# A nanobody against a DUF695 domain-containing protein from Bacteroidota

Target sequence: MSQYIDSYYLVENRTLEVINTFFSKYLPSGKEELAMDYPFPQYSDTPQTIYHSVKELLLYLGNNPDSEYIIYFKNKDELSEIKQIVLQYTDDGKLIFGVSSIGNDPSSSKSIQLFREIKNFLNSHNACATIEEPPPTNSLDFVDFCDERYRI

Starting nanobody, numbered sequentially along the chain: QVQLVESGGGSVQAGGSLRLSCAASGTTDSLETFGWFRQAPGKEREGVAALNAVRGTAYYADSVKGRFTVSLDNAKNTVYLQMNSLKPEDTALYYCAATEFLLRPPLHKGLYQYWGQGTQVTVSA

This is the structural model for those sequences.
């Protein structure tokens, strides 16, 4: 059984261009989506809208800064250390990238190198690594969450 | 293809206990997260408990913390929900759910790929 290190990166720009650039760099062999249908609001049994492609959903979220959504992608490259990406759209117009990679020690040199590389690539000022600890879904609490884990 | 079958529901008086089971079959090797959800009449389905299949890290809704325990038997591909100190407000149809994705947090119903048909739990005053 594999163990995973989760890392999270807050970014201000949540346009489709930022997301496509990230996937081209880190998931060049493609990605698998969690679902084929994307209800909005995400957790309603009676959604107002159902998006039938992730592209339509991401475009909507990029243009609607009050909208929240969580979207999961698996890396098609089974040999990659990066196994999963999550996109968490915040209600104040920001985006949290989540990256799940193979590892059991976030303090290892390999894990730190990957963390720093992604942080620099995304130009993220608030980022952290965890083991299975879910981060807050809003940006203000997320900043506090990261400060407590990387200042200590 | 994954199939989930719940069992162990029934009627019990307040303060009693029940243990629900969820047997997973099919292509279960890829499952990463299991969850228990419930739906009372006229209400939306809500998350109750969940766990990660590898580490067994458990998550609970505030309303059931300290009373419910979720566990996994990997050899049987069976997830359990031990429900103690049951209250009338725990009356609901209980569903097992599973997904291939590492959910953080794992209590949101819209993030699960596979669902059981549910088992009824009724708690009388």
């Amino acid at each position: 059984m594999s163990q995973y290190i989760d890392s999270y990166y807050l970014v201000e720009n949540r346009t489709l261009e930022v997301i496509n650039t990230f996937f081209s760099k880190y998931l060049p062999s493609g990605k698998e989506e969690l679902a084929m249908d994307y209800p909005f609001p995400q957790y309603s049994d009676t959604p107002q809208t159902i998006y039938h492609s992730v592209k339509e959903l991401l475009l909507y979220l990029g243009n609607n800064p009050d909208s929240e959504y969580i979207i999961y992608f698996k890396n098609k490259d089974e040999l990659s250390e990066i196994k999963q990406i999550v996109l968490q759209y915040t209600d104040d117009g920001k985006l949290i990238f989540g990256v799940s990679s193979i590892g059991n020690d976030p303090s290892s040199s390999k894990s730190i190198q990957l963390f720093r590389e992604i942080k620099n690539f995304l130009n993220s000022h608030n980022a952290c690594a965890t083991i299975e600890e879910p981060p807050p879904t809003n940006s203000l609490d997320f900043v506090d969450f990261c400060d407590e884990r990387y200042r200590i | 293809q994954v199939q989930l079958v719940e069992s162990g529901g029934g009627s019990v008086q307040a303060g009693g206990s029940l243990r629900l089971s969820c047997a997973a079959s099919g292509t279960t090797d890829s499952l990463e997260t299991f969850g228990w959800f419930r739906q009372a009449p006229g209400k939306e389905r809500e998350g109750v408990a969940a766990l990660n299949a590898v580490r067994g890290t458990a998550y609970y809704a505030d309303s059931v913390k300290g009373r419910f325990t979720v566990s996994l038997d990997n050899a049987k591909n069976t997830v359990y929900l031990q429900m103690n100190s049951l209250k009338p407000e725990d009356t609901a149809l209980y569903y097992c759910a599973a997904t291939e994705f590492l959910l953080r947090p794992p209590l949101h119903k819209g993030l699960y790929q596979y669902w059981g048909q549910g088992t009824q739990v009724t708690v009388s005053a």

All structures and outcomes here come from computation, not from binding measurements.

## p.Tyr59Lys

What happens when CDR2's Tyr59 becomes lysine?

Predicted affinity is much lower than for the parent sequence, here the starting nanobody. Tyr59 hydrogen-bonds to the backbone of target Glu132 and rests against target Pro134. The variant has no reliable modelled pose, but a flexible lysine is probably a poor substitute for a ring beside proline.

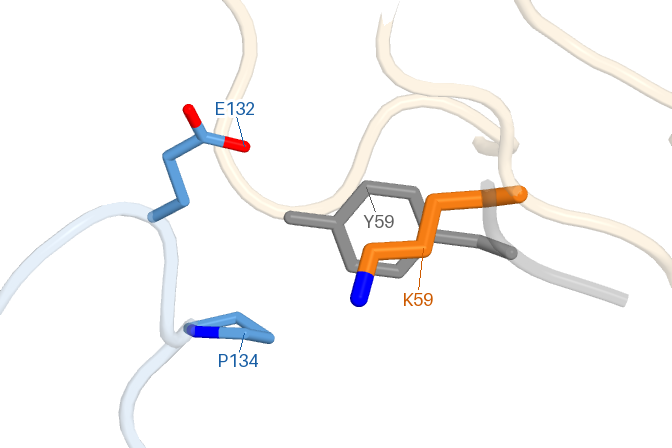
The p.Tyr59Lys site near target Glu132 and Pro134, with the old side chain gray, the new one orange and target residues blue. In every panel, a dashed line is a polar contact in that particular model; the text counts only contacts that most of the models share.

## p.Arg104Leu

How does leucine fare at CDR3 position 104?

This mutation is expected to hurt badly. Arg104 forms a salt bridge with target Asp6, lies against target Glu132 and Pro134, and makes a backbone hydrogen bond to target Tyr72. The variant's placement is uncertain, though leucine may be too short to span this surface.

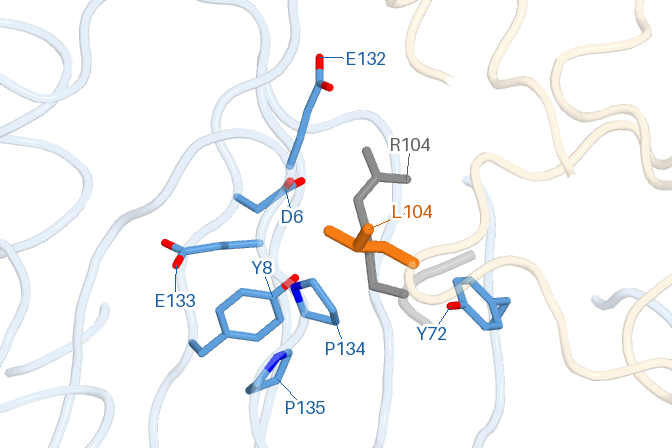
The p.Arg104Leu site with target Asp6, Tyr72, Glu132 and Pro134.

## p.Leu111Val

What does shortening CDR3's Leu111 to valine do?

Predicted affinity is lower. Leu111 sits against a hydrophobic pair on the target, Leu34 and Tyr72. Valine may not reach them as well, although no dependable pose is available to show this.

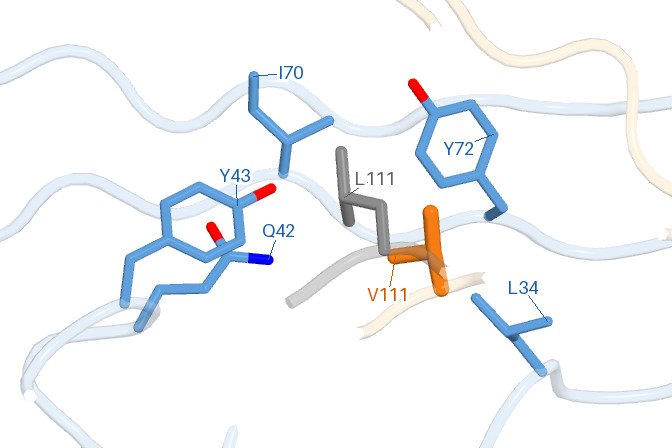
The p.Leu111Val site with target Leu34, Tyr43 and Tyr72.

## p.Phe101Arg

What follows when arginine replaces Phe101 in CDR3?

The variant has far lower predicted affinity. Phe101 nestles among target Leu34, Tyr72, Phe73, Lys74 and Gln84. The model cannot settle on a binding arrangement for the variant, and a plausible reason is that a charged chain cannot replace a flat, nonpolar ring here.

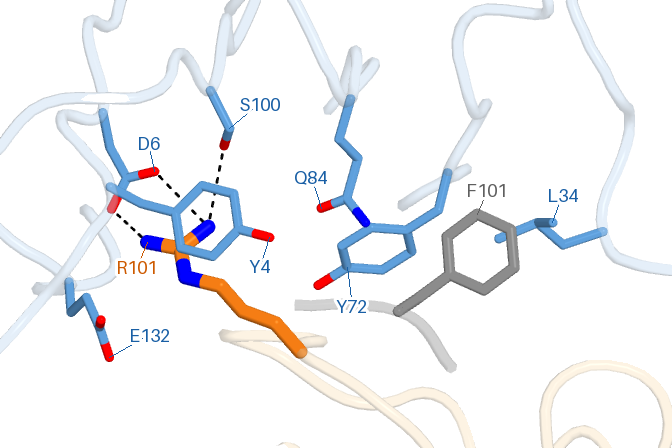
The p.Phe101Arg site with target Leu34, Tyr72 and Gln84.

## p.Leu103Tyr

How does tyrosine compare with leucine at CDR3 position 103?

It is expected to hurt considerably. Leu103 leans on target Tyr72, and the larger, rigid ring may not fit the same space. That remains an inference, since the variant cannot be placed with confidence.

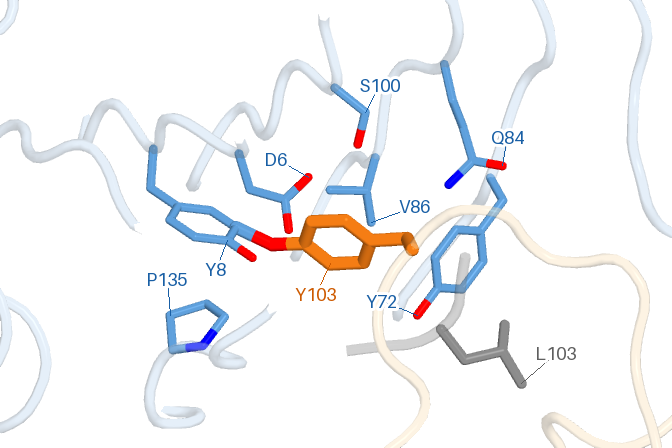
The p.Leu103Tyr site with target Tyr72, Gln84 and Val86.

## p.Pro105Gln

What is the effect of exchanging CDR3's Pro105 for glutamine?

Predicted affinity is higher, and this variant becomes the parent sequence. Pro105 touches target Pro134, whereas Gln105 lies against target Ile70 and hydrogen-bonds to target Tyr72 and Gln88. Its amide probably suits these polar partners, which proline's side chain cannot bond to.

Elsewhere, nanobody framework residues Gln39 and Glu44 gain hydrogen bonds to target Asp45, and Glu44 meets target Ser44. Nanobody Leu102 loses its packing against target Gln84.

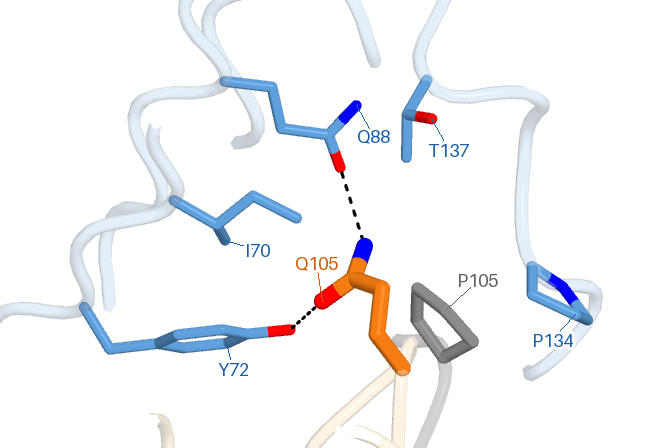
The p.Pro105Gln site with target Ile70, Tyr72, Gln88 and Pro134.

## p.Gly110Arg

What happens when CDR3's Gly110 becomes arginine?

The mutation is expected to help, and it joins Gln105 in the parent sequence. Glycine only grazes target Gln42 and Tyr43. Arginine reaches target Pro39 and hydrogen-bonds to the backbone of target Ser44, apparently making use of a loop that was largely out of reach.

The pose also shifts, so the benefit may not be purely local. Nanobody Glu32 and Val54 gain contacts with target Tyr4, while the recently gained framework contacts with target Ser44 and Asp45 disappear.

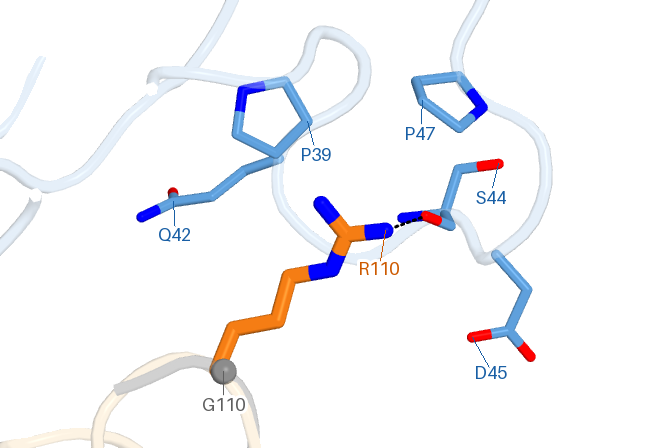
The p.Gly110Arg site with target Pro39, Gln42 and Ser44, showing the old binder laid onto the new pose.

## p.Arg110Tyr

And how does tyrosine do at that same position?

Predicted affinity is lower than with arginine, so Arg110 stays. Tyr110 lies against target Tyr43 and hydrogen-bonds to target Asp45, but gives up the contacts with target Pro39 and Ser44. Arginine's flexible reach, or its positive charge near an acidic residue, may suit this loop better.

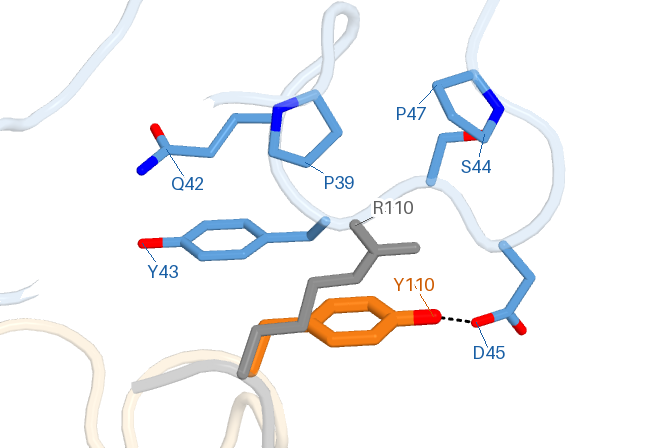
The p.Arg110Tyr site with target Pro39, Tyr43, Ser44 and Asp45.

## p.Arg55His

What does histidine do in place of CDR2's Arg55?

It raises predicted affinity, and His55 is carried forward with Gln105 and Arg110. In the parent sequence, Arg55 forms a salt bridge with target Asp6. Histidine hydrogen-bonds to target Ser2, Asp6 and the Ile131 backbone, and fits against target Ser2, Tyr4 and Ile131.

A compact ring that both packs and bonds seems to serve better here than the charge pair. Nanobody Glu32 also gains a salt bridge with target Lys74, which may contribute.

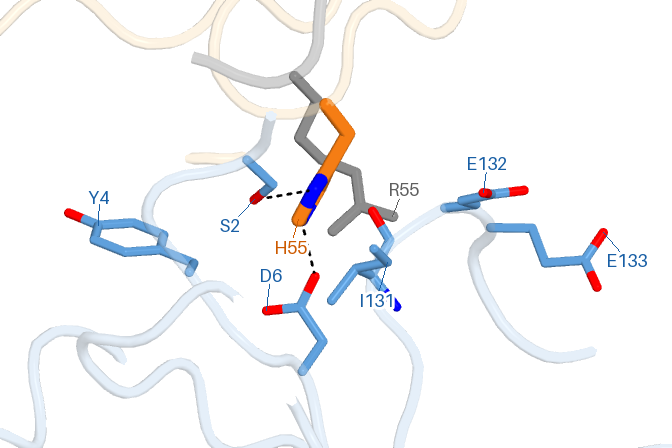
The p.Arg55His site with target Ser2, Tyr4, Asp6 and Ile131.

## p.Arg104Trp

How does tryptophan fare at CDR3 position 104?

Predicted affinity is essentially unchanged, and the parent sequence keeps arginine. By now Arg104 lies against target Tyr8, Val86 and Pro135 and hydrogen-bonds to target Gln88. Tryptophan loses that bond but keeps the packing and the backbone bond to target Tyr72, while also covering target Ile70, Gln88, Ile96, Gly98 and Pro134.

Nanobody Ala53, Tyr59 and Leu111 gain contacts, and Gln105 loses target Ile70. The gains and losses may cancel, and a positive charge appears dispensable at position 104.

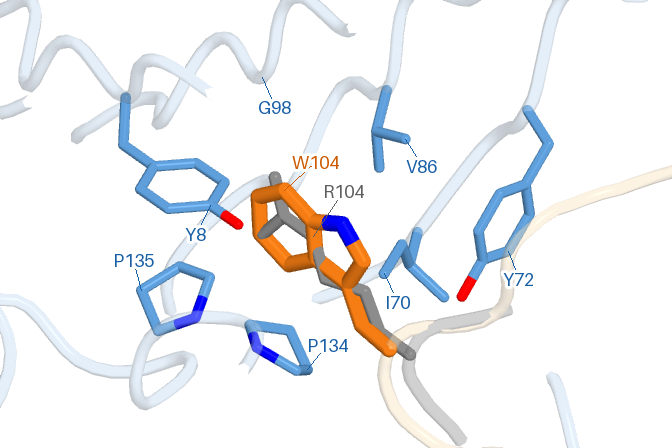
The p.Arg104Trp site with target Tyr8, Ile70, Val86, Pro134 and Pro135.

## p.Phe101Met

What comes of putting methionine at CDR3 position 101?

Predicted affinity is sharply lower. Phe101 now contacts target Glu33, Leu34, Tyr72, Phe73 and Lys74, and methionine retains only Leu34 and Tyr72. Nanobody Glu32 loses its salt bridge to target Lys74, and nanobody Arg104 trades target Gln88 and Pro135 for Asp6 and Ile70. Hydrophobicity alone seems insufficient without the ring's broad face.

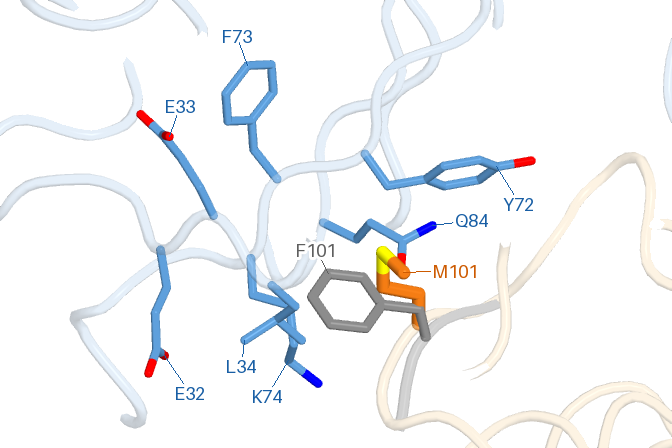
The p.Phe101Met site with target Glu33, Leu34, Tyr72, Phe73 and Lys74.

## p.Phe101Leu

How does leucine compare with Phe101?

This mutation is also expected to hurt greatly. Leucine keeps target Leu34, Tyr72 and Lys74 but misses Glu33 and Phe73. Nanobody Leu111 gains contact with target Tyr72, while the salt bridge from nanobody Glu32 again breaks. Together with the arginine and methionine variants, this suggests a site shaped for phenylalanine's ring.

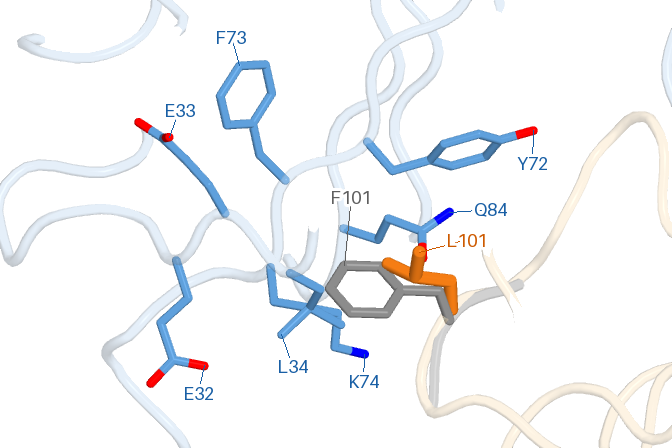
The p.Phe101Leu site with target Glu33, Leu34, Tyr72, Phe73 and Lys74.

## p.Arg104Asn

What happens with asparagine at CDR3 position 104?

The variant's predicted affinity is lower. Asn104 preserves the hydrogen bonds to target Tyr72 and Gln88 and, like nanobody Tyr59, picks up target Pro134. However, it loses target Tyr8, Val86 and Pro135. Since leucine also fares poorly and tryptophan holds level, size and reach probably matter more here than charge.

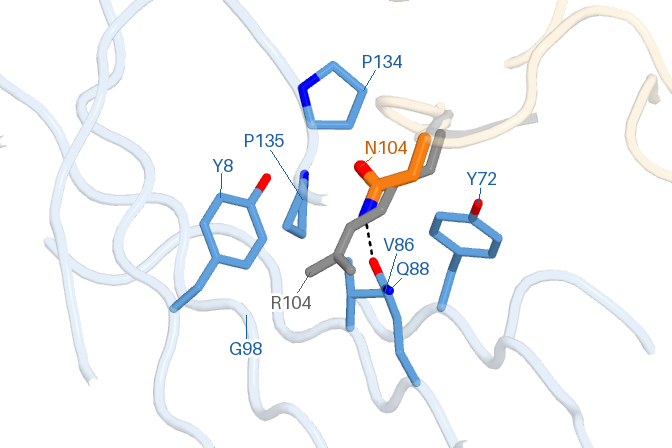
The p.Arg104Asn site with target Tyr8, Val86, Gln88, Pro134 and Pro135.

## p.Leu103Phe

What is the effect of phenylalanine at CDR3 position 103?

Much lower affinity is predicted. Leu103 still rests on target Tyr72, and the variant yields no trustworthy pose. Phenylalanine lacks tyrosine's hydroxyl yet shares its outcome, which points to the ring's bulk or shape as the likely problem.

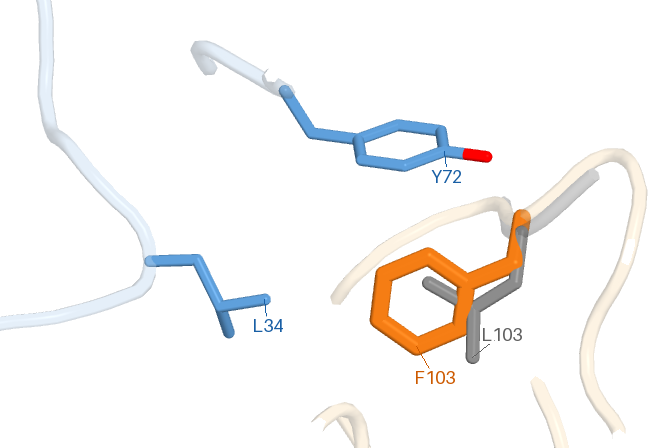
The p.Leu103Phe site with target Leu34 and Tyr72.

## p.Thr57Ala

What does changing CDR2's Thr57 to alanine do?

It is expected to hurt. Thr57 hydrogen-bonds to the backbone of target Glu132, whereas alanine has no hydroxyl and makes no lasting contact. Nanobody Arg104 also loses its bond to target Gln88. The threonine probably helps hold CDR2 against the target.

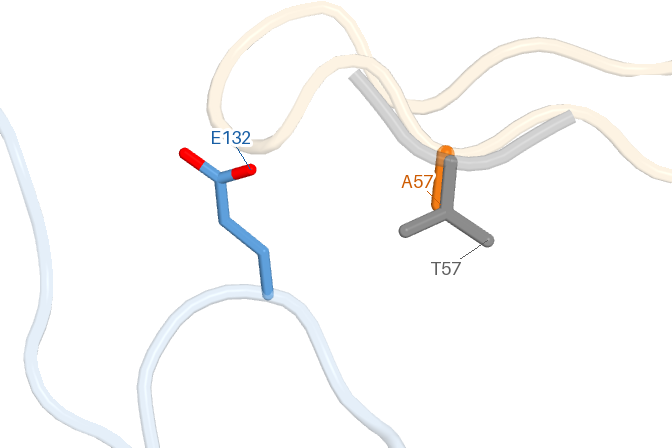
The p.Thr57Ala site with target Glu132.

## What this target wants from a binder

The best design combines p.Pro105Gln, p.Gly110Arg and p.Arg55His. It has a confidently modelled interface and far higher predicted affinity than the starting nanobody.

Final sequence: QVQLVESGGGSVQAGGSLRLSCAASGTTDSLETFGWFRQAPGKEREGVAALNAVHGTAYYADSVKGRFTVSLDNAKNTVYLQMNSLKPEDTALYYCAATEFLLRQPLHKRLYQYWGQGTQVTVSA

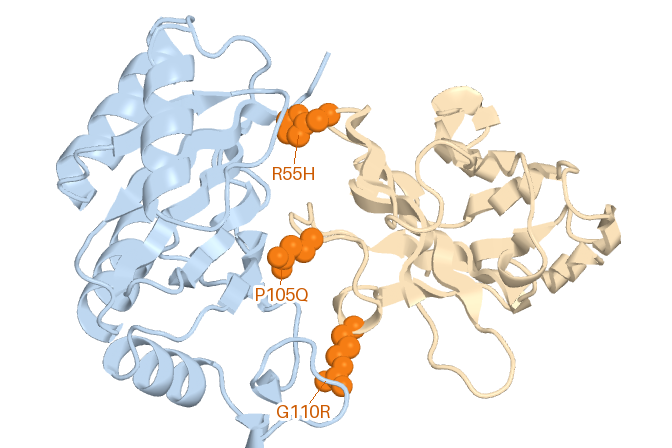
The final complex, with the target pale blue, the binder pale orange and side chains that differ from the start as orange spheres.

In CDR3, the predictions favor closely fitting nonpolar side chains around target Leu34 and Tyr72: phenylalanine at 101 and leucine at 103 and 111. Position 104 suits a large residue, arginine or tryptophan, that reaches target Tyr8, Val86 and Pro135. Glutamine at 105 offers packing and a hydrogen bond, in the final model to target Ile70 and Tyr43 respectively. Arginine at 110 engages target Pro39 and Ser44.

In CDR2, the predictions favor histidine at 55 between target Tyr4, Asp6 and Ile131, threonine at 57 for the backbone of target Glu132, and retaining tyrosine at 59.

They argue against removing the ring at 101, adding one at 103, or shrinking 104 or 111, and against tyrosine at 110, alanine at 57 and lysine at 59.